User: The target is a leucine-rich repeat domain-containing protein from Lachnospiraceae.

Target sequence: MSDQLNEIGDRAFFGCGSLDLLIIPDSVTKIGQDAFTGTNKQFIIQCSFGSYAEEYARKNKIKYQLV

Starting nanobody, numbered sequentially: QVQLVESGGGLVQAGGSLRLSCAASGAVSSLNQITWFRQAPGKEREFVAAVFFKLDIPTYLPSVKGRFTISRDNAKNTVYLQMSSLKPEDTAVYYCGGSSSRYQISKRTTAYWGQGTQVTVSS

Here is the predicted structure of the unmutated complex.
Amino acid sequence: MSDQLNEIGDRAFFGCGSLDLLIIPDSVTKIGQDAFTGTNKQFIIQCSFGSYAEEYARKNKIKYQLV
Amino acid sequence: QVQLVESGGGLVQAGGSLRLSCAASGAVSSLNQITWFRQAPGKEREFVAAVFFKLDIPTYLPSVKGRFTISRDNAKNTVYLQMSSLKPEDTAVYYCGGSSSRYQISKRTTAYWGQGTQVTVSS
Repeated sequence: MSDQLNEIGDRAFFGCGSLDLLIIPDSVTKIGQDAFTGTNKQFIIQCSFGSYAEEYARKNKIKYQLV
Repeated sequence: QVQLVESGGGLVQAGGSLRLSCAASGAVSSLNQITWFRQAPGKEREFVAAVFFKLDIPTYLPSVKGRFTISRDNAKNTVYLQMSSLKPEDTAVYYCGGSSSRYQISKRTTAYWGQGTQVTVSS
């Protein structure tokens, strides 16, 4: 039941070249420095319309899909 | 242990359709997702489509969205990939992978792999 993710830490997925998709729930309101630096070119964030993750992905030019 | 067996690959003309199957057996209750990957000669294995067992919404590689549909038949422990409007660039060995992850798709977090099924799309 406790799957409330509130933040993604600094460098949490740094250099994860095999990471293709990450579902970021609405509860996440902070993503740390270099969290996705070095991920592969096809990496996609899946998130909700209006979420912090959507705004983060847009501002950082990371591909995303709305669910 | 989980076993995954793919089937349904073959040779098809561009614009055609194929339906791939991924049959799961063994400790299938340990899985939270089944994901289709594909690998073309000389390329890295890439994500194609996934179904997360707790979610209603399947996930697709953008270049196949609208052409491919992933679905699940729980009674048969089988996941299907219906491929339509096939293009030569879809030519690859298609693999199904099983994972307990609820949040991410990655070949590195995929615990179980099938043997692969070849899909060849001729122009």

All structures and binding effects here are computed, not measured.

Would S106M be a step backward for this binder?

Reply: Yes, predicted binding worsens sharply. S106, in the binder's CDR3, makes hydrogen bonds to the target's S18, including its backbone. With methionine, no reliable complex emerges, plausibly because its greasy side chain cannot replace serine's hydroxyl. The starting design remains the template for the next candidate.

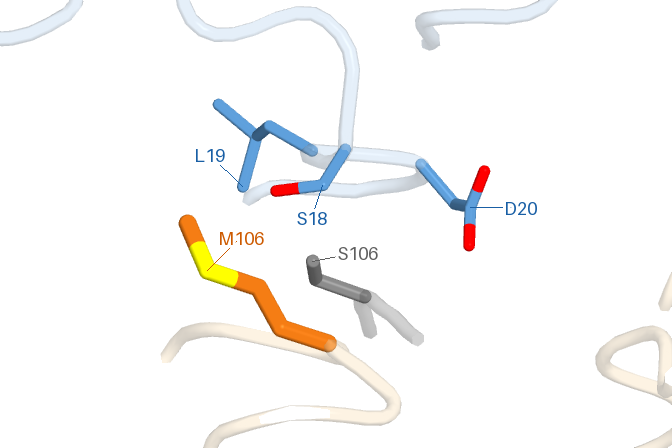
S106M near target S18, L19 and D20, with the old side chain in gray, the new one in orange and target residues in blue. The close-ups each come from a single predicted structure, whose polar contacts are dashed; the text counts only contacts that most of the models share.

User: Estimate whether I105V+S106F improves, impairs, or maintains binding.

Reply: It likely impairs binding severely, so both mutations are dropped. CDR3's I105 pairs backbone to backbone with target D20 and L21 and rests against both. Valine shortens that side chain, while phenylalanine removes the neighboring hydroxyl. The candidate has no dependable binding mode, and either change could be responsible.

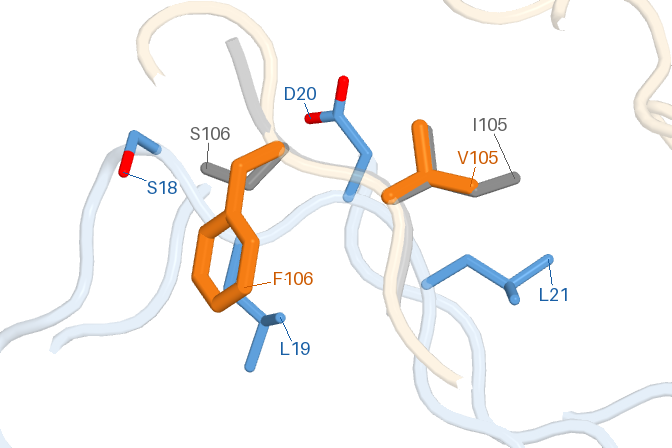
I105V+S106F beside target S18, L19, D20 and L21.

User: If we swap in R108D+T110V, does the binder hold onto the target any differently?

Reply: Yes, it is predicted to hold on better. R108 in CDR3 only leans on target S18, whereas D108 hydrogen-bonds to it, although the binder's S106 gives up one of its own bonds there. Position 110 makes no lasting contact with either residue. A short acceptor may suit S18, but the mutations are not tested separately. This candidate becomes the template.

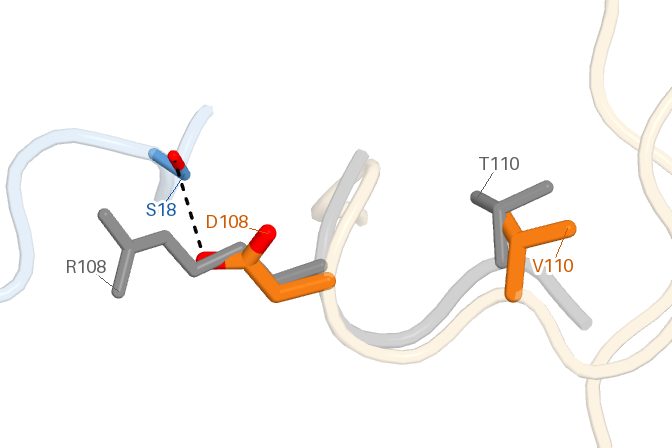
R108D+T110V, shown with target S18.

User: Would I105L+D108E set the binder back?

Reply: Yes, predicted binding worsens, and the template stands. L105 keeps the backbone bonds and packing with target D20 and L21. E108 still bonds to target S18 and adds some packing. These contacts do not explain the decline.

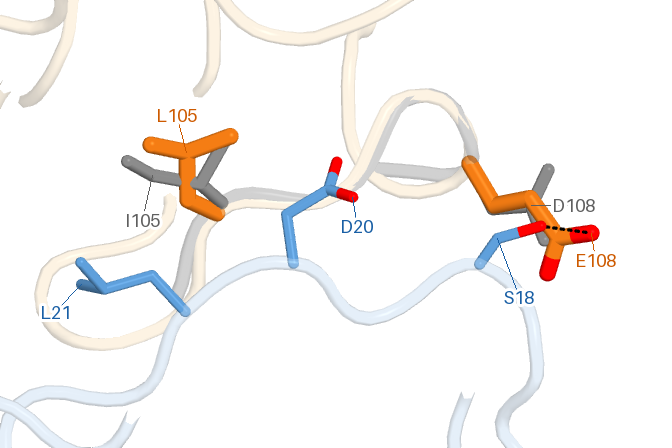
I105L+D108E near target S18, D20 and L21.

User: What is your estimate for I57N+Q104Y+I105R+D108L: improved, impaired, or maintained binding?

Reply: Likely much impaired, with no credible bound arrangement, so none is kept. The binder's I57, in CDR2, and I105 lie against target V67 and L21 respectively, and both turn polar. Q104, touching target L19, becomes bulkier, and leucine cannot reproduce D108's bond to target S18. Any of these mismatches could contribute.

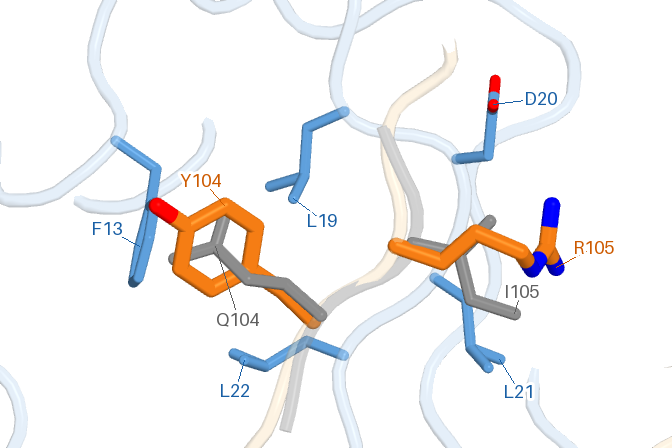
I105R and Q104Y among target F13, L19, D20, L21 and L22.

User: With L55I+R102Y swapped in, does the grip change?

Reply: Not really; the prediction is about the same as before. CDR2's L55 sits against target I23, whereas isoleucine only grazes I23 and Q46. In CDR3, R102 brushes target S2 and I23, and tyrosine brushes M1 and I23. Framework P62 gains contact with target Q42, perhaps offsetting the looser fit at 55. The template is unchanged.

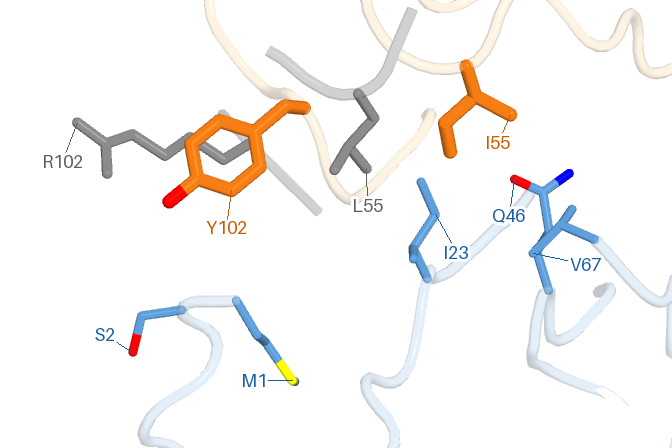
R102Y+L55I with target M1, S2, I23, Q46 and V67.

User: Would Y103D+S106Y be a step backward?

Reply: Yes, a large one in the prediction, which cannot place the binder with any certainty. CDR3's Y103 shares a backbone hydrogen bond with target I23 and packs against it. Aspartate puts a charge by that hydrophobic residue, while tyrosine at 106 may disrupt serine's bond to the backbone of target S18. Neither is adopted.

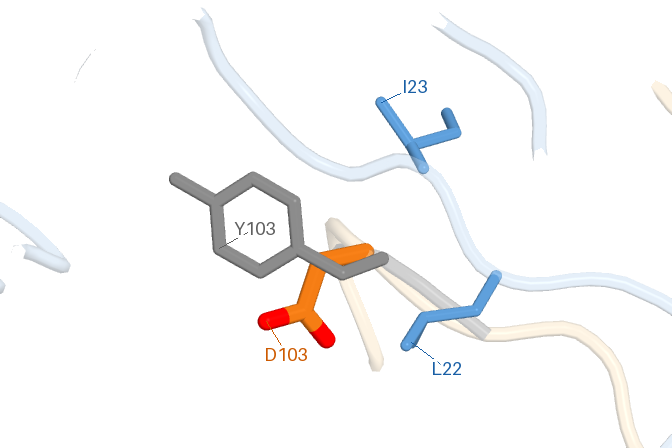
Y103D beside target L22 and I23, with the variant overlaid on the template's pose.

User: Estimate whether I57M improves, impairs, or maintains binding.

Reply: It likely maintains binding. Methionine nestles against target V67 just as isoleucine does, suggesting that this spot accepts either hydrophobic shape. The template keeps I57.

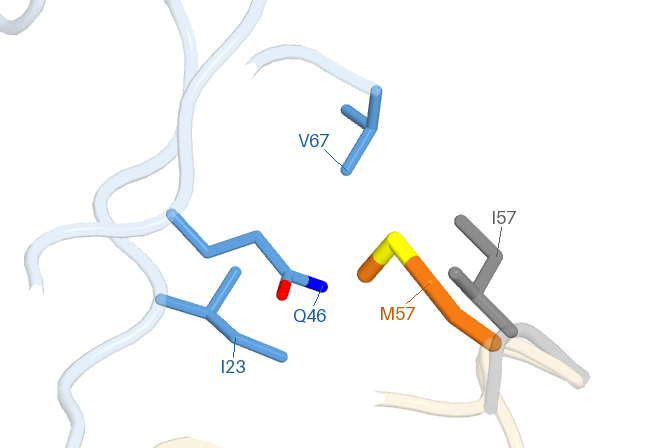
I57M near target I23, Q46 and V67.

User: If we swap in T59W+Q104V, is the hold any different?

Reply: Yes, it is expected to lose hold, so the template stays. CDR2's T59 touches target L21 and hydrogen-bonds to Q46. Tryptophan loses that bond but spreads over L21, Q46, Q65 and V67. Meanwhile, the binder's Q104 packs against target L19, whereas valine only skims L19, L21 and L22. The ring may be too bulky or the valine too short; touching more residues is evidently not enough.

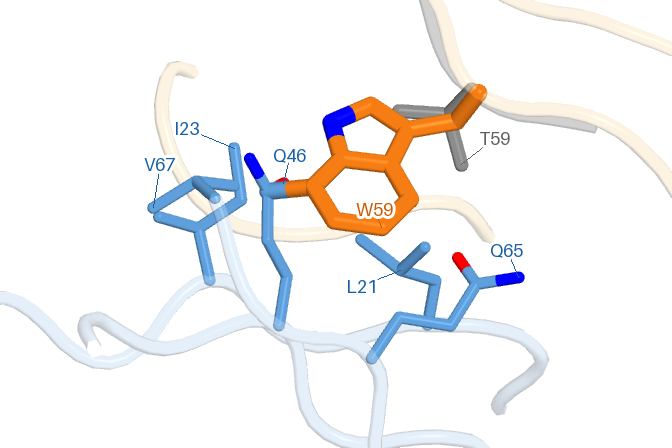
T59W with target L21, I23, Q46, Q65 and V67.

User: Would L55S+Q104F+S106N+K107L be a step backward for the binder?

Reply: Yes, modelled binding falls steeply, and no convincing complex forms. Serine removes L55's hydrophobic cover for target I23. The other mutations alter consecutive CDR3 residues: Q104 against target L19, S106 bonded to the backbone of target S18, and K107 resting on S18. The blame cannot be divided, and all are discarded.

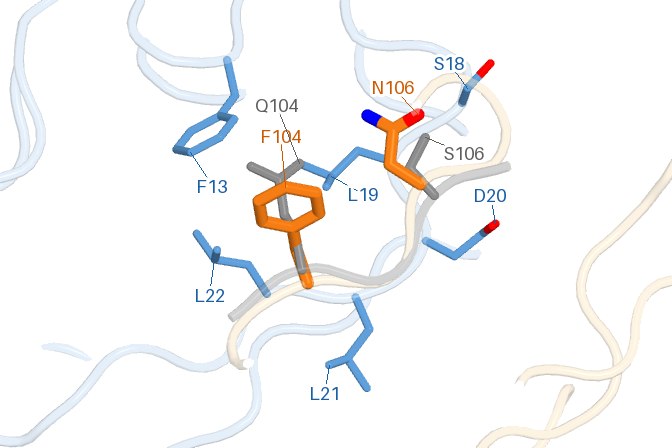
Q104F and S106N near target F13, S18, L19 and D20.

User: Estimate whether K54R+I57M+S100K+S106R improves, impairs, or maintains binding.

Reply: It likely improves binding, and this candidate is the new template. R106 trades serine's bond to the backbone of target S18 for another hydrogen bond to that residue, and packs along S18 and L19. Size alone therefore seems not to explain the earlier losses at 106. M57 now reaches target I23 as well as V67, while binder positions 54 and 100 make no persistent contact before or after.

Elsewhere, framework Y60 gains a backbone bond to target Q65, and binder F47 and T59 gain packing on target L21 and Q46 respectively. Binder F52, I105 and K107 lose packing on target L21, D20 and S18 respectively. No single mutation can take the credit, and I57M alone makes little difference.

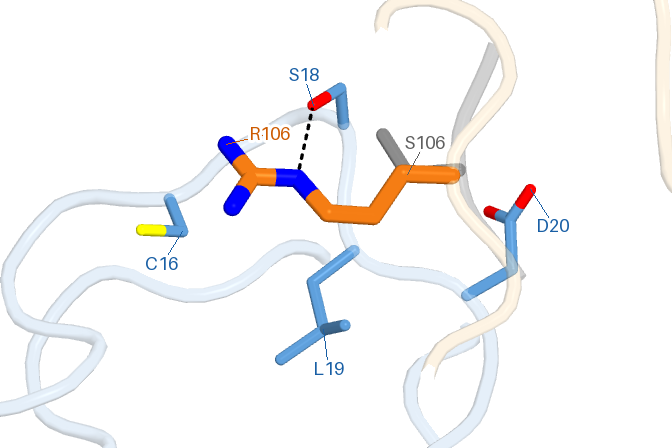
S106R beside target C16, S18, L19 and D20.

User: Does swapping in P58Y+T59N+Y103N+D108E change how the binder holds on?

Reply: Yes, it is predicted to lose hold badly, with no trustworthy placement on the target. In the template, Y103 covers target L5 and P25 and bonds to the backbones of D3 and I23. Asparagine lacks the ring and the reach, which may matter most. However, the candidate also alters binder T59 at target L21 and Q46, P58 at the edge of Q46, and D108 at S18. None carries forward.

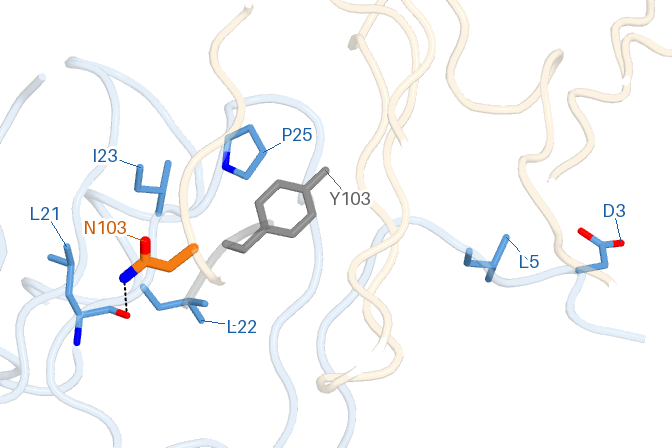
Y103N among target D3, L5, I23 and P25.

User: Would P58L be a step backward?

Reply: No, a predicted step forward, and it joins the template. CDR2's P58 hardly meets target Q46, whereas L58 hydrogen-bonds to it through the backbone. Neighboring T59 loses its packing on Q46 but gains a bond to target Q65. Replacing proline frees a backbone NH and relaxes the chain, so the benefit may come from the backbone more than from leucine's side chain.

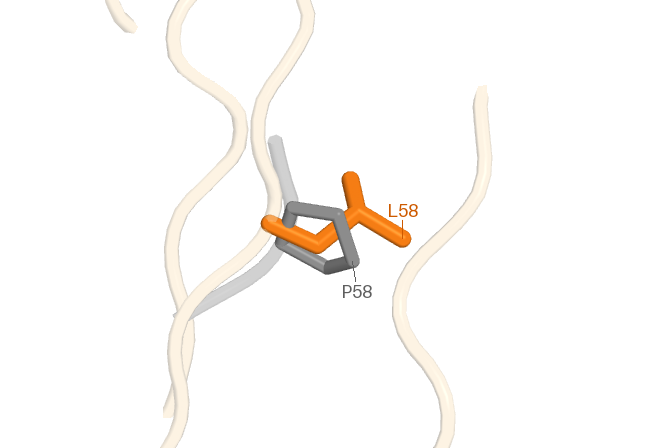
P58L, with no target residue close enough to be drawn.

User: Is L55V+Y103R likely to improve, impair, or maintain binding?

Reply: It likely impairs binding greatly, leaving the bound position uncertain and the template as it is. Valine may be too short to reach target I23 as L55 does. Y103 here packs on target L5 and P25 and bonds to the backbones of D3, L5 and I23. A flexible, charged arginine is probably a poor substitute on that largely hydrophobic patch.

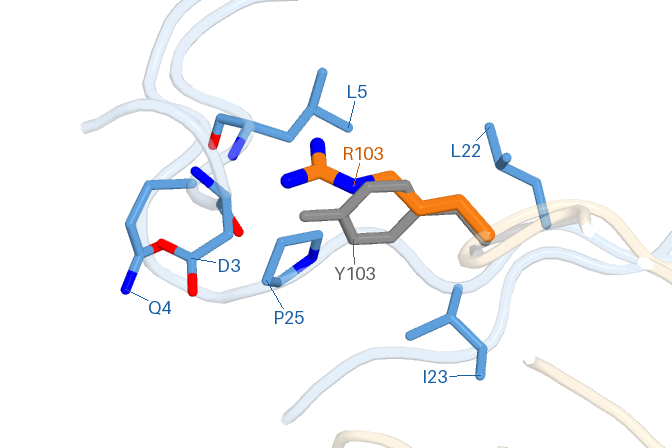
Y103R near target D3, L5, I23 and P25, with the variant overlaid on the template's pose.

User: If we swap in T59V+R106S, does the binder hold on any differently?

Reply: Yes, its computed hold is better, making this the template. V59 gives up threonine's hydrogen bonds to target Q46 and Q65 but packs on L21 and Q46, and binder L58 loses its backbone bond to Q46. The restored S106 bonds to target S18, backbone included, and keeps contact with L19, while binder K107 settles on S18 again. The polar bonds at 59 thus appear dispensable, though either mutation could drive the gain.

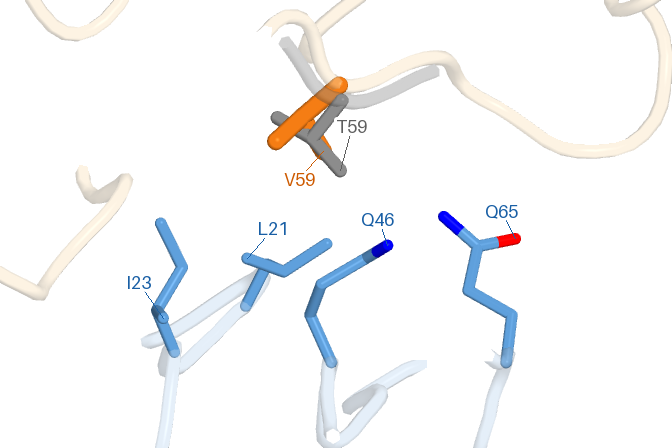
T59V with target L21, I23, Q46 and Q65.

User: Would F52L+L55I+Y103W+K107R be a step backward?

Reply: Yes, predicted binding worsens greatly, and the template is retained. In CDR2, L52 still contacts target I23 as F52 does, but I55 nearly loses it. W103 preserves the backbone bond to I23 and packing on I23 and P25, yet misses target L5. R107 lies against target S18 like lysine, and binder D108 adds packing there. Poorer coverage of L5 and I23 is a possible cause, although L55I is tolerated alongside R102Y.

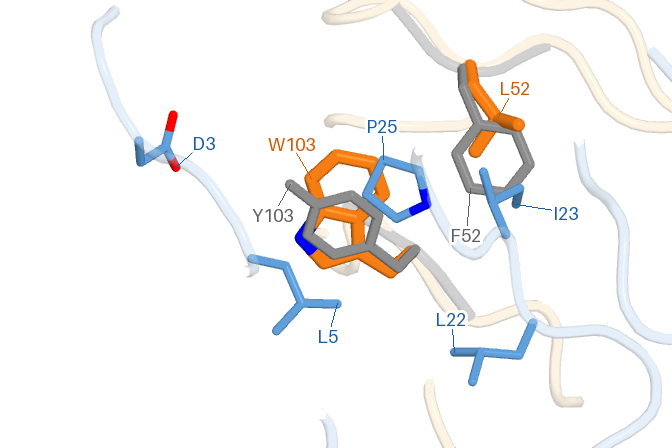
Y103W and F52L near target D3, L5, I23 and P25.

User: Estimate whether F52L+L55M+Y103D+I105V improves, impairs, or maintains binding.

Reply: It likely impairs binding heavily, and is not kept. L52 only brushes target I23, and M55 loses steady contact. D103 retains the backbone bond to I23 but none of tyrosine's packing on target L5, I23 and P25. V105 keeps its backbone pairing with target D20 and L21 and touches both.

Binder M57 and L61 gain contacts with target Q46 and Q42 respectively, but F47 leaves target L21, V59 leaves Q46, and Y60 loses its bond to Q65. Backbone pairing alone seems insufficient without hydrophobic packing around it.

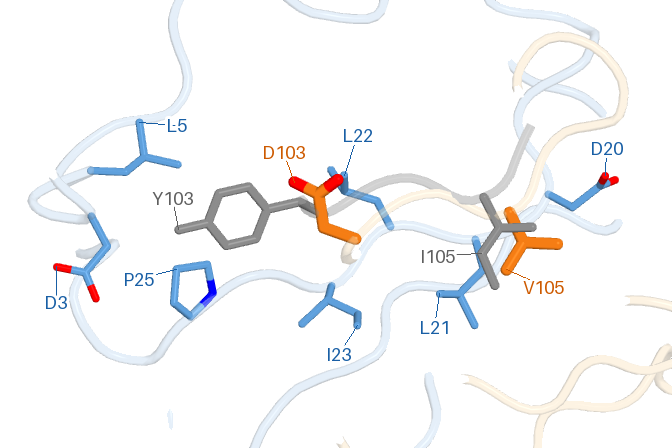
Y103D and I105V with target L5, D20, L21, I23 and P25.

User: Which design comes out best overall?

Reply: The template carrying K54R+I57M+P58L+T59V+S100K+R108D+T110V, with serine back at 106. It is predicted to bind far better than the starting nanobody, with a confidently modelled interface.

Final sequence: QVQLVESGGGLVQAGGSLRLSCAASGAVSSLNQITWFRQAPGKEREFVAAVFFRLDMLVYLPSVKGRFTISRDNAKNTVYLQMSSLKPEDTAVYYCGGSKSRYQISKDTVAYWGQGTQVTVSS

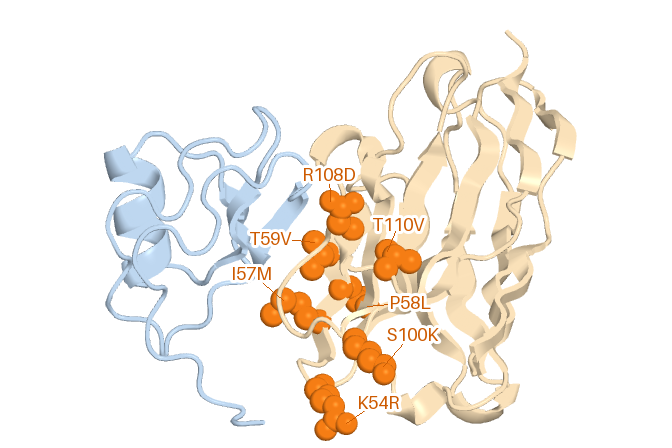
The whole final complex, with the target in pale blue, the binder in pale orange, and side chains that differ from the start as orange spheres.

User: What does this target want from a binder?

Reply: The predictions favor a CDR3 that pairs with the target's exposed strand, through the backbones of binder Y103 at target I23 and binder I105 at target D20 and L21. They favor tyrosine at 103, covering target L5, I23 and P25, and isoleucine at 105 against L21. Every candidate replacing either fares worse, though always with other mutations present. On either side of Y103, binder R102 forms a salt bridge with target D3, and Q104 rests on target F13 and L19.

Around target S18, the favored side chains can hydrogen-bond: serine or arginine at binder position 106 and aspartate at 108, with K107 packed alongside.

CDR2 and the framework supply hydrophobic cover. Binder F52, L55 and M57 surround target I23, with M57 also reaching V67. Binder F47 and a compact V59 meet target L21, P62 meets I44, and the backbone of Y60 bonds to Q65. Leucine is preferred to proline at 58.

The clearest thing to avoid is methionine at 106. On evidence from combined mutations, the predictions also discourage aromatics there, tryptophan at 59, charges at 103 or 105, and thinning the hydrophobic cover over target L5 and I23.